# Side-chain swaps in a nanobody against the bacterial UPF0235 protein COZ71_02650

Target sequence, COZ71_02650: MKTLYLNIKLQPSASKNEIVGQEGQFIRVRVQSPPVDGKANKALINLLAKELGVKKAQVSIISGQTSRMKRVQVQVEDGA

Starting nanobody: EVQLVESGGGLVQPGGSLRLSCAASGFTSSIKTMGWFRQAPGQEREFVALIRTQINYIDYSDSAKGRFTISRDNAKNTVYLQMNSLKPEDTGVYFCAASKRIRLGRREENLDYWGQGTQVTVSS

The site spanned the target's strand residues Lys2, Leu4, Ile19 to Gln22, Ile27 and Val76, its helical Glu51 and Leu52, and a loop ending at Ala80. The nanobody's CDR2 lay against the strands, while CDR3 reached across to the helix and loop. Binder Lys32 and Asp59 formed salt bridges with target Glu51 and Lys2, respectively. Numbering is sequential along each chain and follows no antibody scheme.

All structures were computed, and every outcome is a prediction drawn from scoring a modelled interface, not a measurement. Each variant was compared with the reference, the best design up to that point.

## Ile55 to Leu and Arg107 to Phe

With binder Ile55 swapped to Leu and Arg107 to Phe, the modelled interface deteriorated sharply. Ile55 had rested against target Ile27, and Arg107 against target Ala80. The variant could not be placed reliably, so its contacts offered no way to divide the blame.

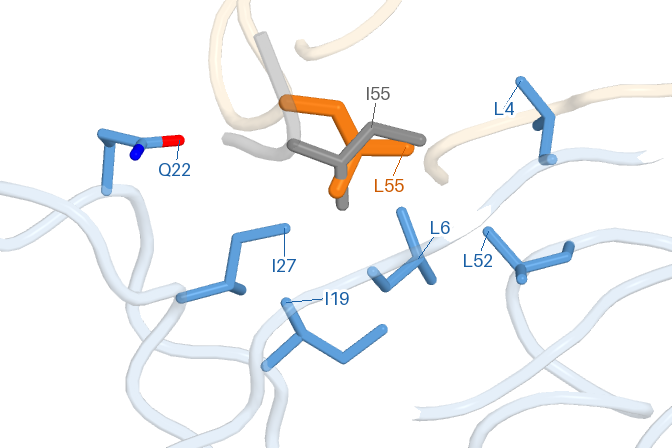
Binder Ile55 to Leu, with the old side chain gray, the new one orange, and target residues including Leu6, Ile19 and Ile27 blue. In every panel, a dashed line is a polar contact in that particular model; some don't hold up in repeat predictions, and the text doesn't count them.

## Tyr57 to Glu and Arg107 to Gly

Swapping binder Tyr57 to Glu and Arg107 to Gly was predicted to be tolerated, without displacing the reference. Glu57 replaced a hydrogen bond to target Lys2 with a salt bridge and still touched target Leu4. Gly107 lost target Ala80 and binder Lys32 lost its salt bridge, while binder Arg103 gained contact with target Gly53. These gains and losses may have cancelled.

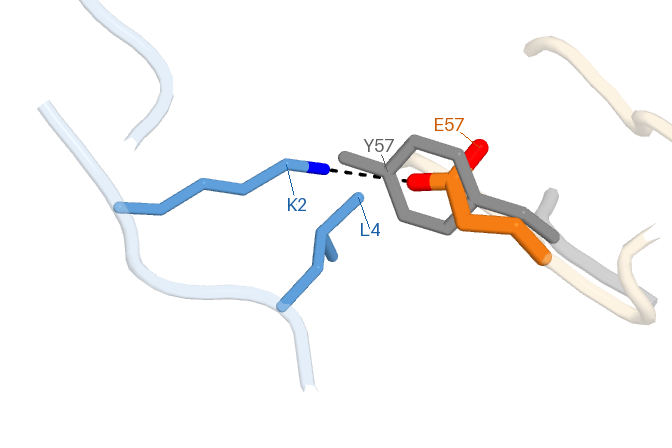
Binder Tyr57 to Glu beside target Lys2 and Leu4.

## Arg103 to Thr and Arg107 to Lys

The variant carrying binder Arg103 to Thr and Arg107 to Lys came out far behind in the prediction. Thr103 kept the backbone hydrogen bond to target Glu51, Lys107 still met target Ala80, and binder Arg106 newly touched target Gly79. The contacts did not explain the loss.

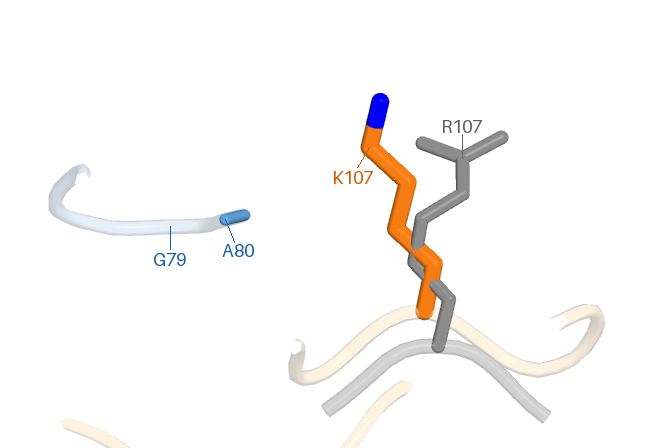
Binder Arg107 to Lys near target Gly79 and Ala80.

## Gly105 to Leu

Binder Gly105 to Leu was inferior by the score. Glycine had only grazed target Ala80, whereas leucine packed against it. The added contact may not have repaid the cost of fitting a bulky, less flexible residue into CDR3.

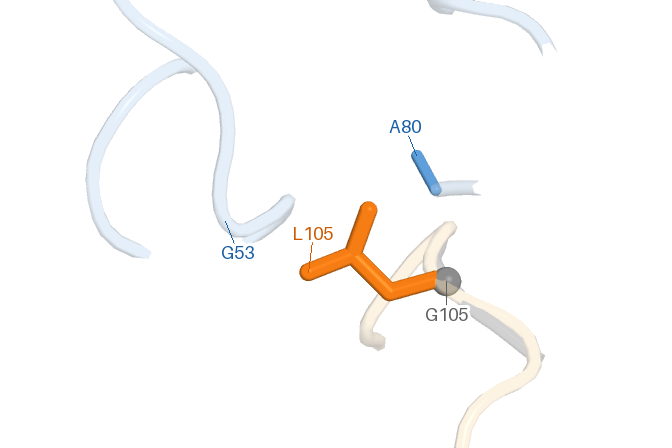
Binder Gly105 to Leu with target Gly53 and Ala80.

## Asp59 to Tyr

The swap of binder Asp59 to Tyr was predicted to be severely damaging. Aspartate had paired with target Lys2, and the tyrosine variant yielded no dependable bound arrangement. Loss of the negative charge, the bulk of the ring, or both could have been responsible.

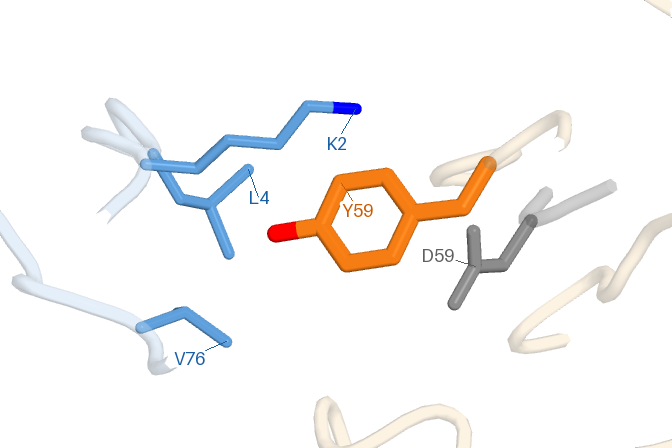
Binder Asp59 to Tyr with target Lys2, Leu4 and Val76.

## Asp59 to Glu

Binder Asp59 to Glu came out about level in the prediction and was not carried forward. The longer side chain preserved the salt bridge with target Lys2. Set beside the tyrosine result, this suggested that an acidic group mattered more than its exact reach.

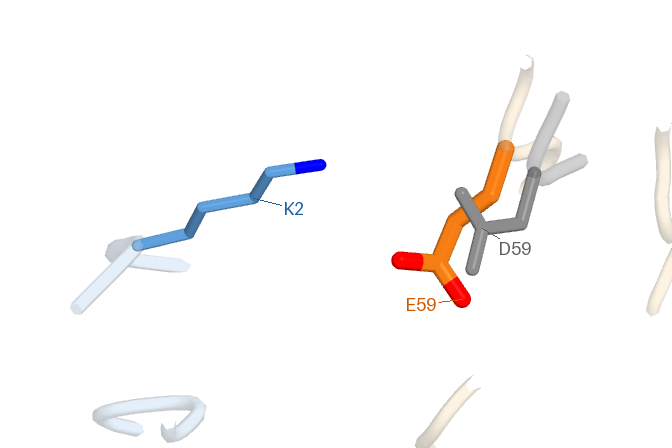
Binder Asp59 to Glu beside target Lys2.

## Ile55 to Ser and Ile102 to Leu

Together, binder Ile55 to Ser and Ile102 to Leu were far inferior by the score. Ile55 had covered target Ile27, and Ile102 target Ile19 and Leu52, but no trustworthy model of the new contacts emerged. A small, polar serine would plausibly suit this hydrophobic patch poorly, although the altered branching at 102 could also have contributed.

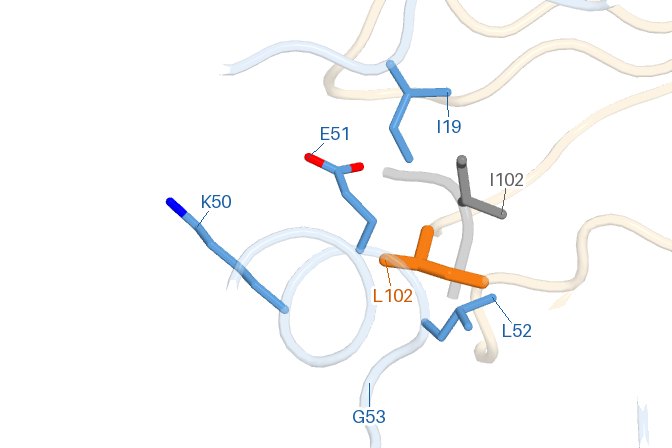
Binder Ile102 to Leu near target Ile19, Glu51 and Leu52.

## Gln54 to Leu and Arg103 to Leu

The modelled interface deteriorated when binder Gln54 and Arg103 were both swapped to Leu. Leu54 packed against target Ile19 but could not supply glutamine's hydrogen bond to that residue's backbone. Binder Asn56 gained a hydrogen bond to target Gln22, while binder residues 103 and 104 lost their backbone bonds to target Glu51 and Leu52. Loosening at the helix was a possible cause, but neither swap was isolated.

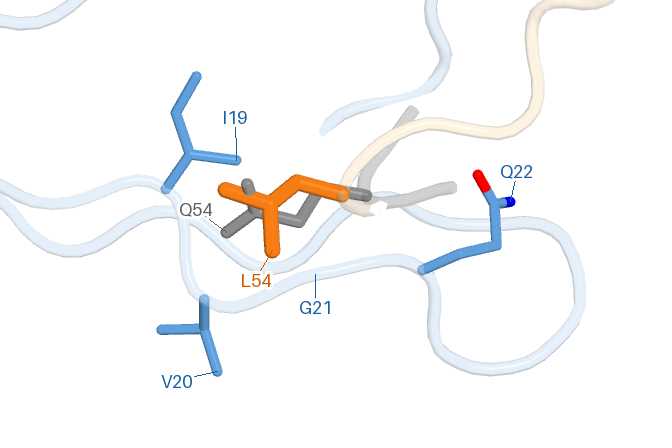
Binder Gln54 to Leu along target Ile19 to Gln22.

## Arg107 to Tyr

Binder Arg107 to Tyr came out behind in the prediction. Arginine had lain against target Ala80; tyrosine instead packed against target Gly79 and hydrogen-bonded to its backbone. These apparently reasonable contacts left the decline unexplained.

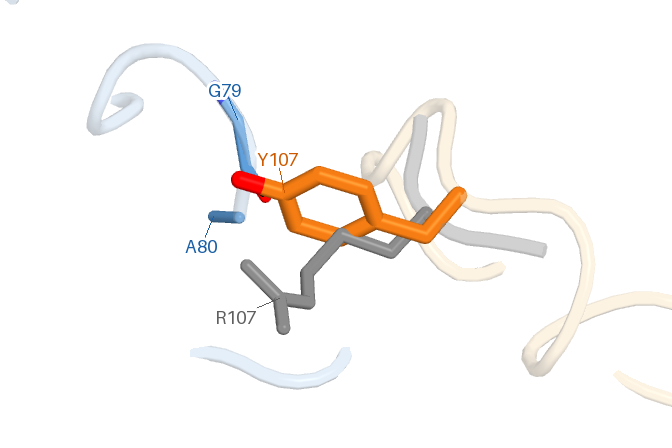
Binder Arg107 to Tyr near target Gly79 and Ala80.

## Arg107 to Phe

On its own, binder Arg107 to Phe was predicted to be damaging. The ring touched target Gly79 as well as Ala80, but binder Arg106 lost its backbone hydrogen bond to Ala80. Neither aromatic residue tried here appeared to suit the loop. The decline was milder than with Ile55 to Leu included, implying that Leu55 had added to that earlier loss.

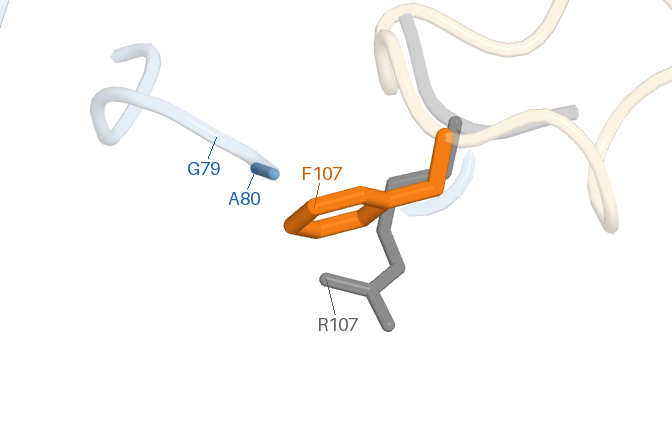
Binder Arg107 to Phe beside target Gly79 and Ala80.

## Tyr57 to Arg and Leu104 to His

Binder Tyr57 to Arg with Leu104 to His fell far behind in the prediction. Tyr57 had engaged target Lys2 and Leu4, and Leu104 had nestled among target Leu4, Leu52 and Val76; the variant's placement was too uncertain to interpret. Arginine may have repelled the lysine, and polar histidine may have matched the hydrophobic cluster poorly.

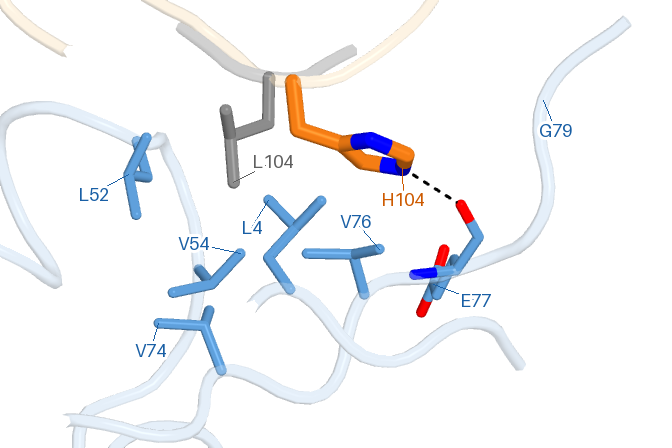
Binder Leu104 to His with target Leu4, Leu52, Val74 and Val76.

## Asn56 to Gly

With binder Asn56 swapped to Gly, the modelled interface improved, and this variant became the reference. Asparagine had packed against target Gln22, whereas glycine hydrogen-bonded to it through the binder backbone. Glycine's wider range of backbone angles may have let CDR2 settle more comfortably against the strand.

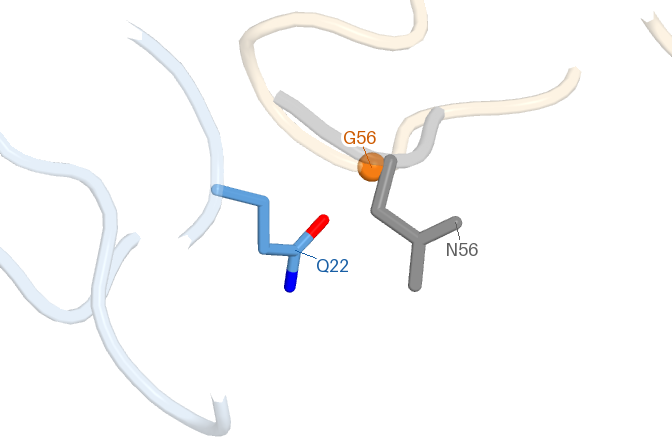
Binder Asn56 to Gly beside target Gln22.

## Ile55 to Leu and Gly105 to Tyr

Adding binder Ile55 to Leu and Gly105 to Tyr was predicted to be strongly damaging. Leu55 still met target Ile27, while Tyr105 reached target Val76 and Glu77 and hydrogen-bonded to the latter's backbone. However, CDR3 lost its backbone bonds to target Glu51 and Leu52, and binder Gln54 left target Gly21. The ring may have displaced CDR3, though earlier variants had cast doubt on changing either position.

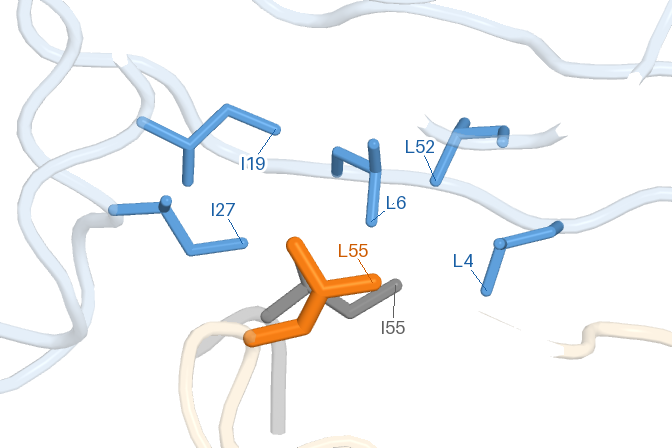
Binder Ile55 to Leu among target Leu4, Leu6, Ile19, Ile27 and Leu52.

## Gln54 to Leu and Lys100 to Pro

Binder Gln54 to Leu with Lys100 to Pro was about equal by the score, so the reference stood. Leu54 touched target Ile19 but lost the hydrogen bonds to Ile19 and Gln22, and position 100 had no lasting target contact in either form. CDR3 also lost its backbone bonds to the helix and its contact with target Leu4. The contacts did not reveal why these losses were tolerated.

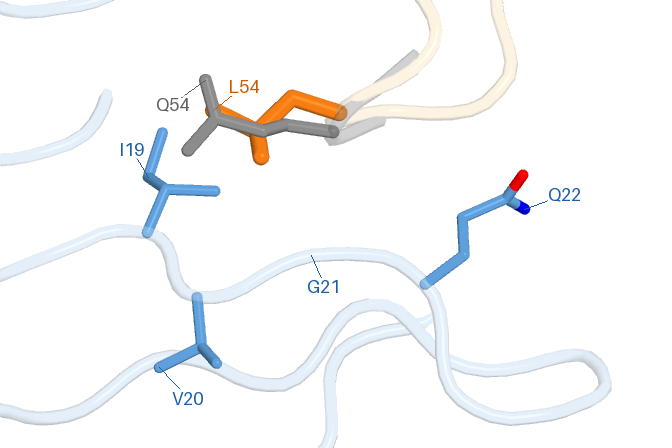
Binder Gln54 to Leu with target Ile19, Val20, Gly21 and Gln22.

## Arg101 to Thr

Binder Arg101 to Thr came out ahead in the prediction and joined Gly56 in the reference. Arginine had formed a salt bridge with target Glu51 but also lay near the positive target Lys50; threonine engaged neither. Binder Gln54 shifted its packing from target Gly21 to Ile19, and binder Ile102 gained target Glu51, while Lys32 lost its bridge and Arg107 left target Gly79. Relief of repulsion, together with repacking, may have outweighed the lost ion pairs.

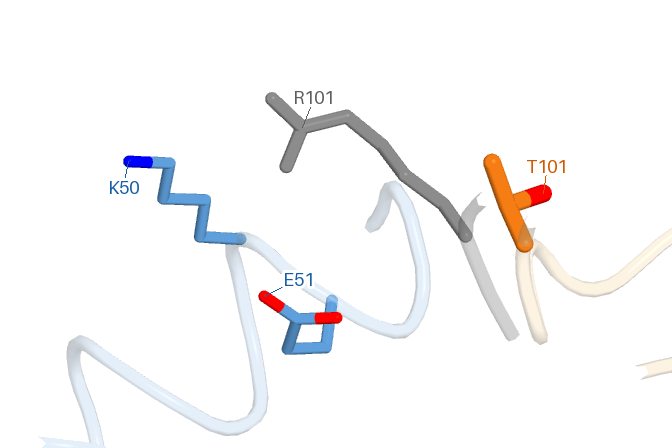
Binder Arg101 to Thr near target Lys50 and Glu51.

## Arg52 to Tyr and Gln54 to Leu

Binder Arg52 to Tyr with Gln54 to Leu was superior by the score, and both were kept. Neither residue at binder position 52 held a persistent target contact. Leu54 gave up the hydrogen bond to target Ile19 but packed against Ile19 and Gly21 and retained the backbone bond to Gln22. Because earlier Leu54 variants had brought no gain, any benefit from it probably depended on context, and Tyr52 may have acted indirectly.

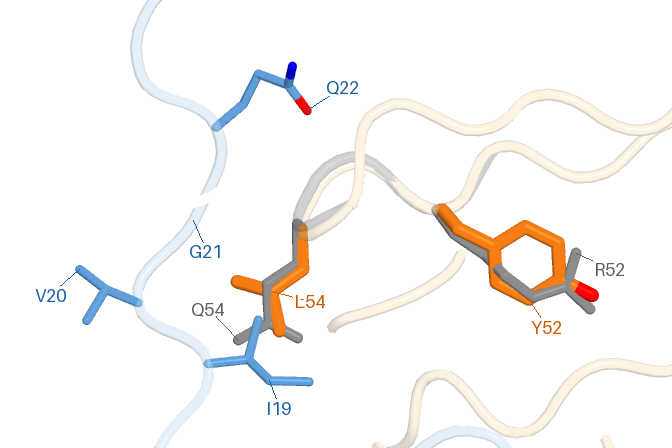
Binder Gln54 to Leu and Arg52 to Tyr with target Ile19 to Gln22.

## The resulting design

The best design combined Arg52 to Tyr, Gln54 to Leu, Asn56 to Gly and Arg101 to Thr. It came out far ahead of the starting nanobody in the prediction, with a confidently modelled interface.

Final nanobody: EVQLVESGGGLVQPGGSLRLSCAASGFTSSIKTMGWFRQAPGQEREFVALIYTLIGYIDYSDSAKGRFTISRDNAKNTVYLQMNSLKPEDTGVYFCAASKTIRLGRREENLDYWGQGTQVTVSS

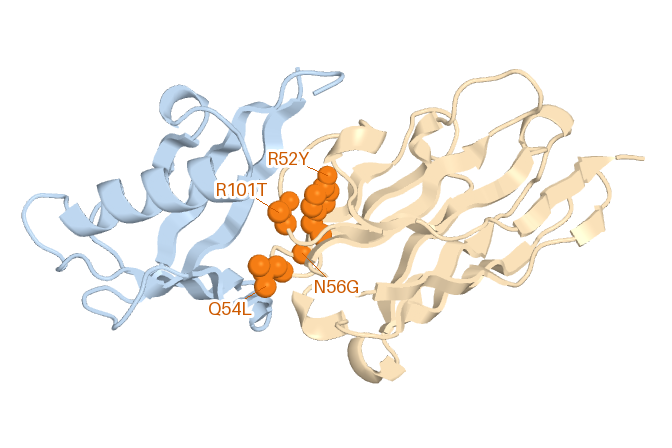
The whole final complex, with the target pale blue, the binder pale orange and side chains that differ from the start as orange spheres.

## What this target wants from a binder

The predictions favored aliphatic side chains at the centre of the interface: binder Ile55 against target Leu6 and Ile27, and binder Ile102 and Leu104 against target Leu52. Backbone hydrogen bonds flanked this core, joining binder positions 54 and 56 to target Gln22, and 103 and 104 to target Glu51 and Leu52. Target Lys2 was suited by Asp or Glu at binder position 59 and a hydrogen-bonding or acidic partner at 57.

Elsewhere on the binder, the predictions favored glycine at 56 and 105, neutral threonine over arginine at 101, and leucine at 54 when accompanied by Tyr52 and Thr101. Single swaps argued against tyrosine at 59, bulk at 105 and aromatic rings at 107. Paired swaps warned, less certainly, against replacing Ile55 or Arg103, placing a positive charge at 57, or making 104 polar. Extra contacts with the target's terminal loop brought no predicted advantage.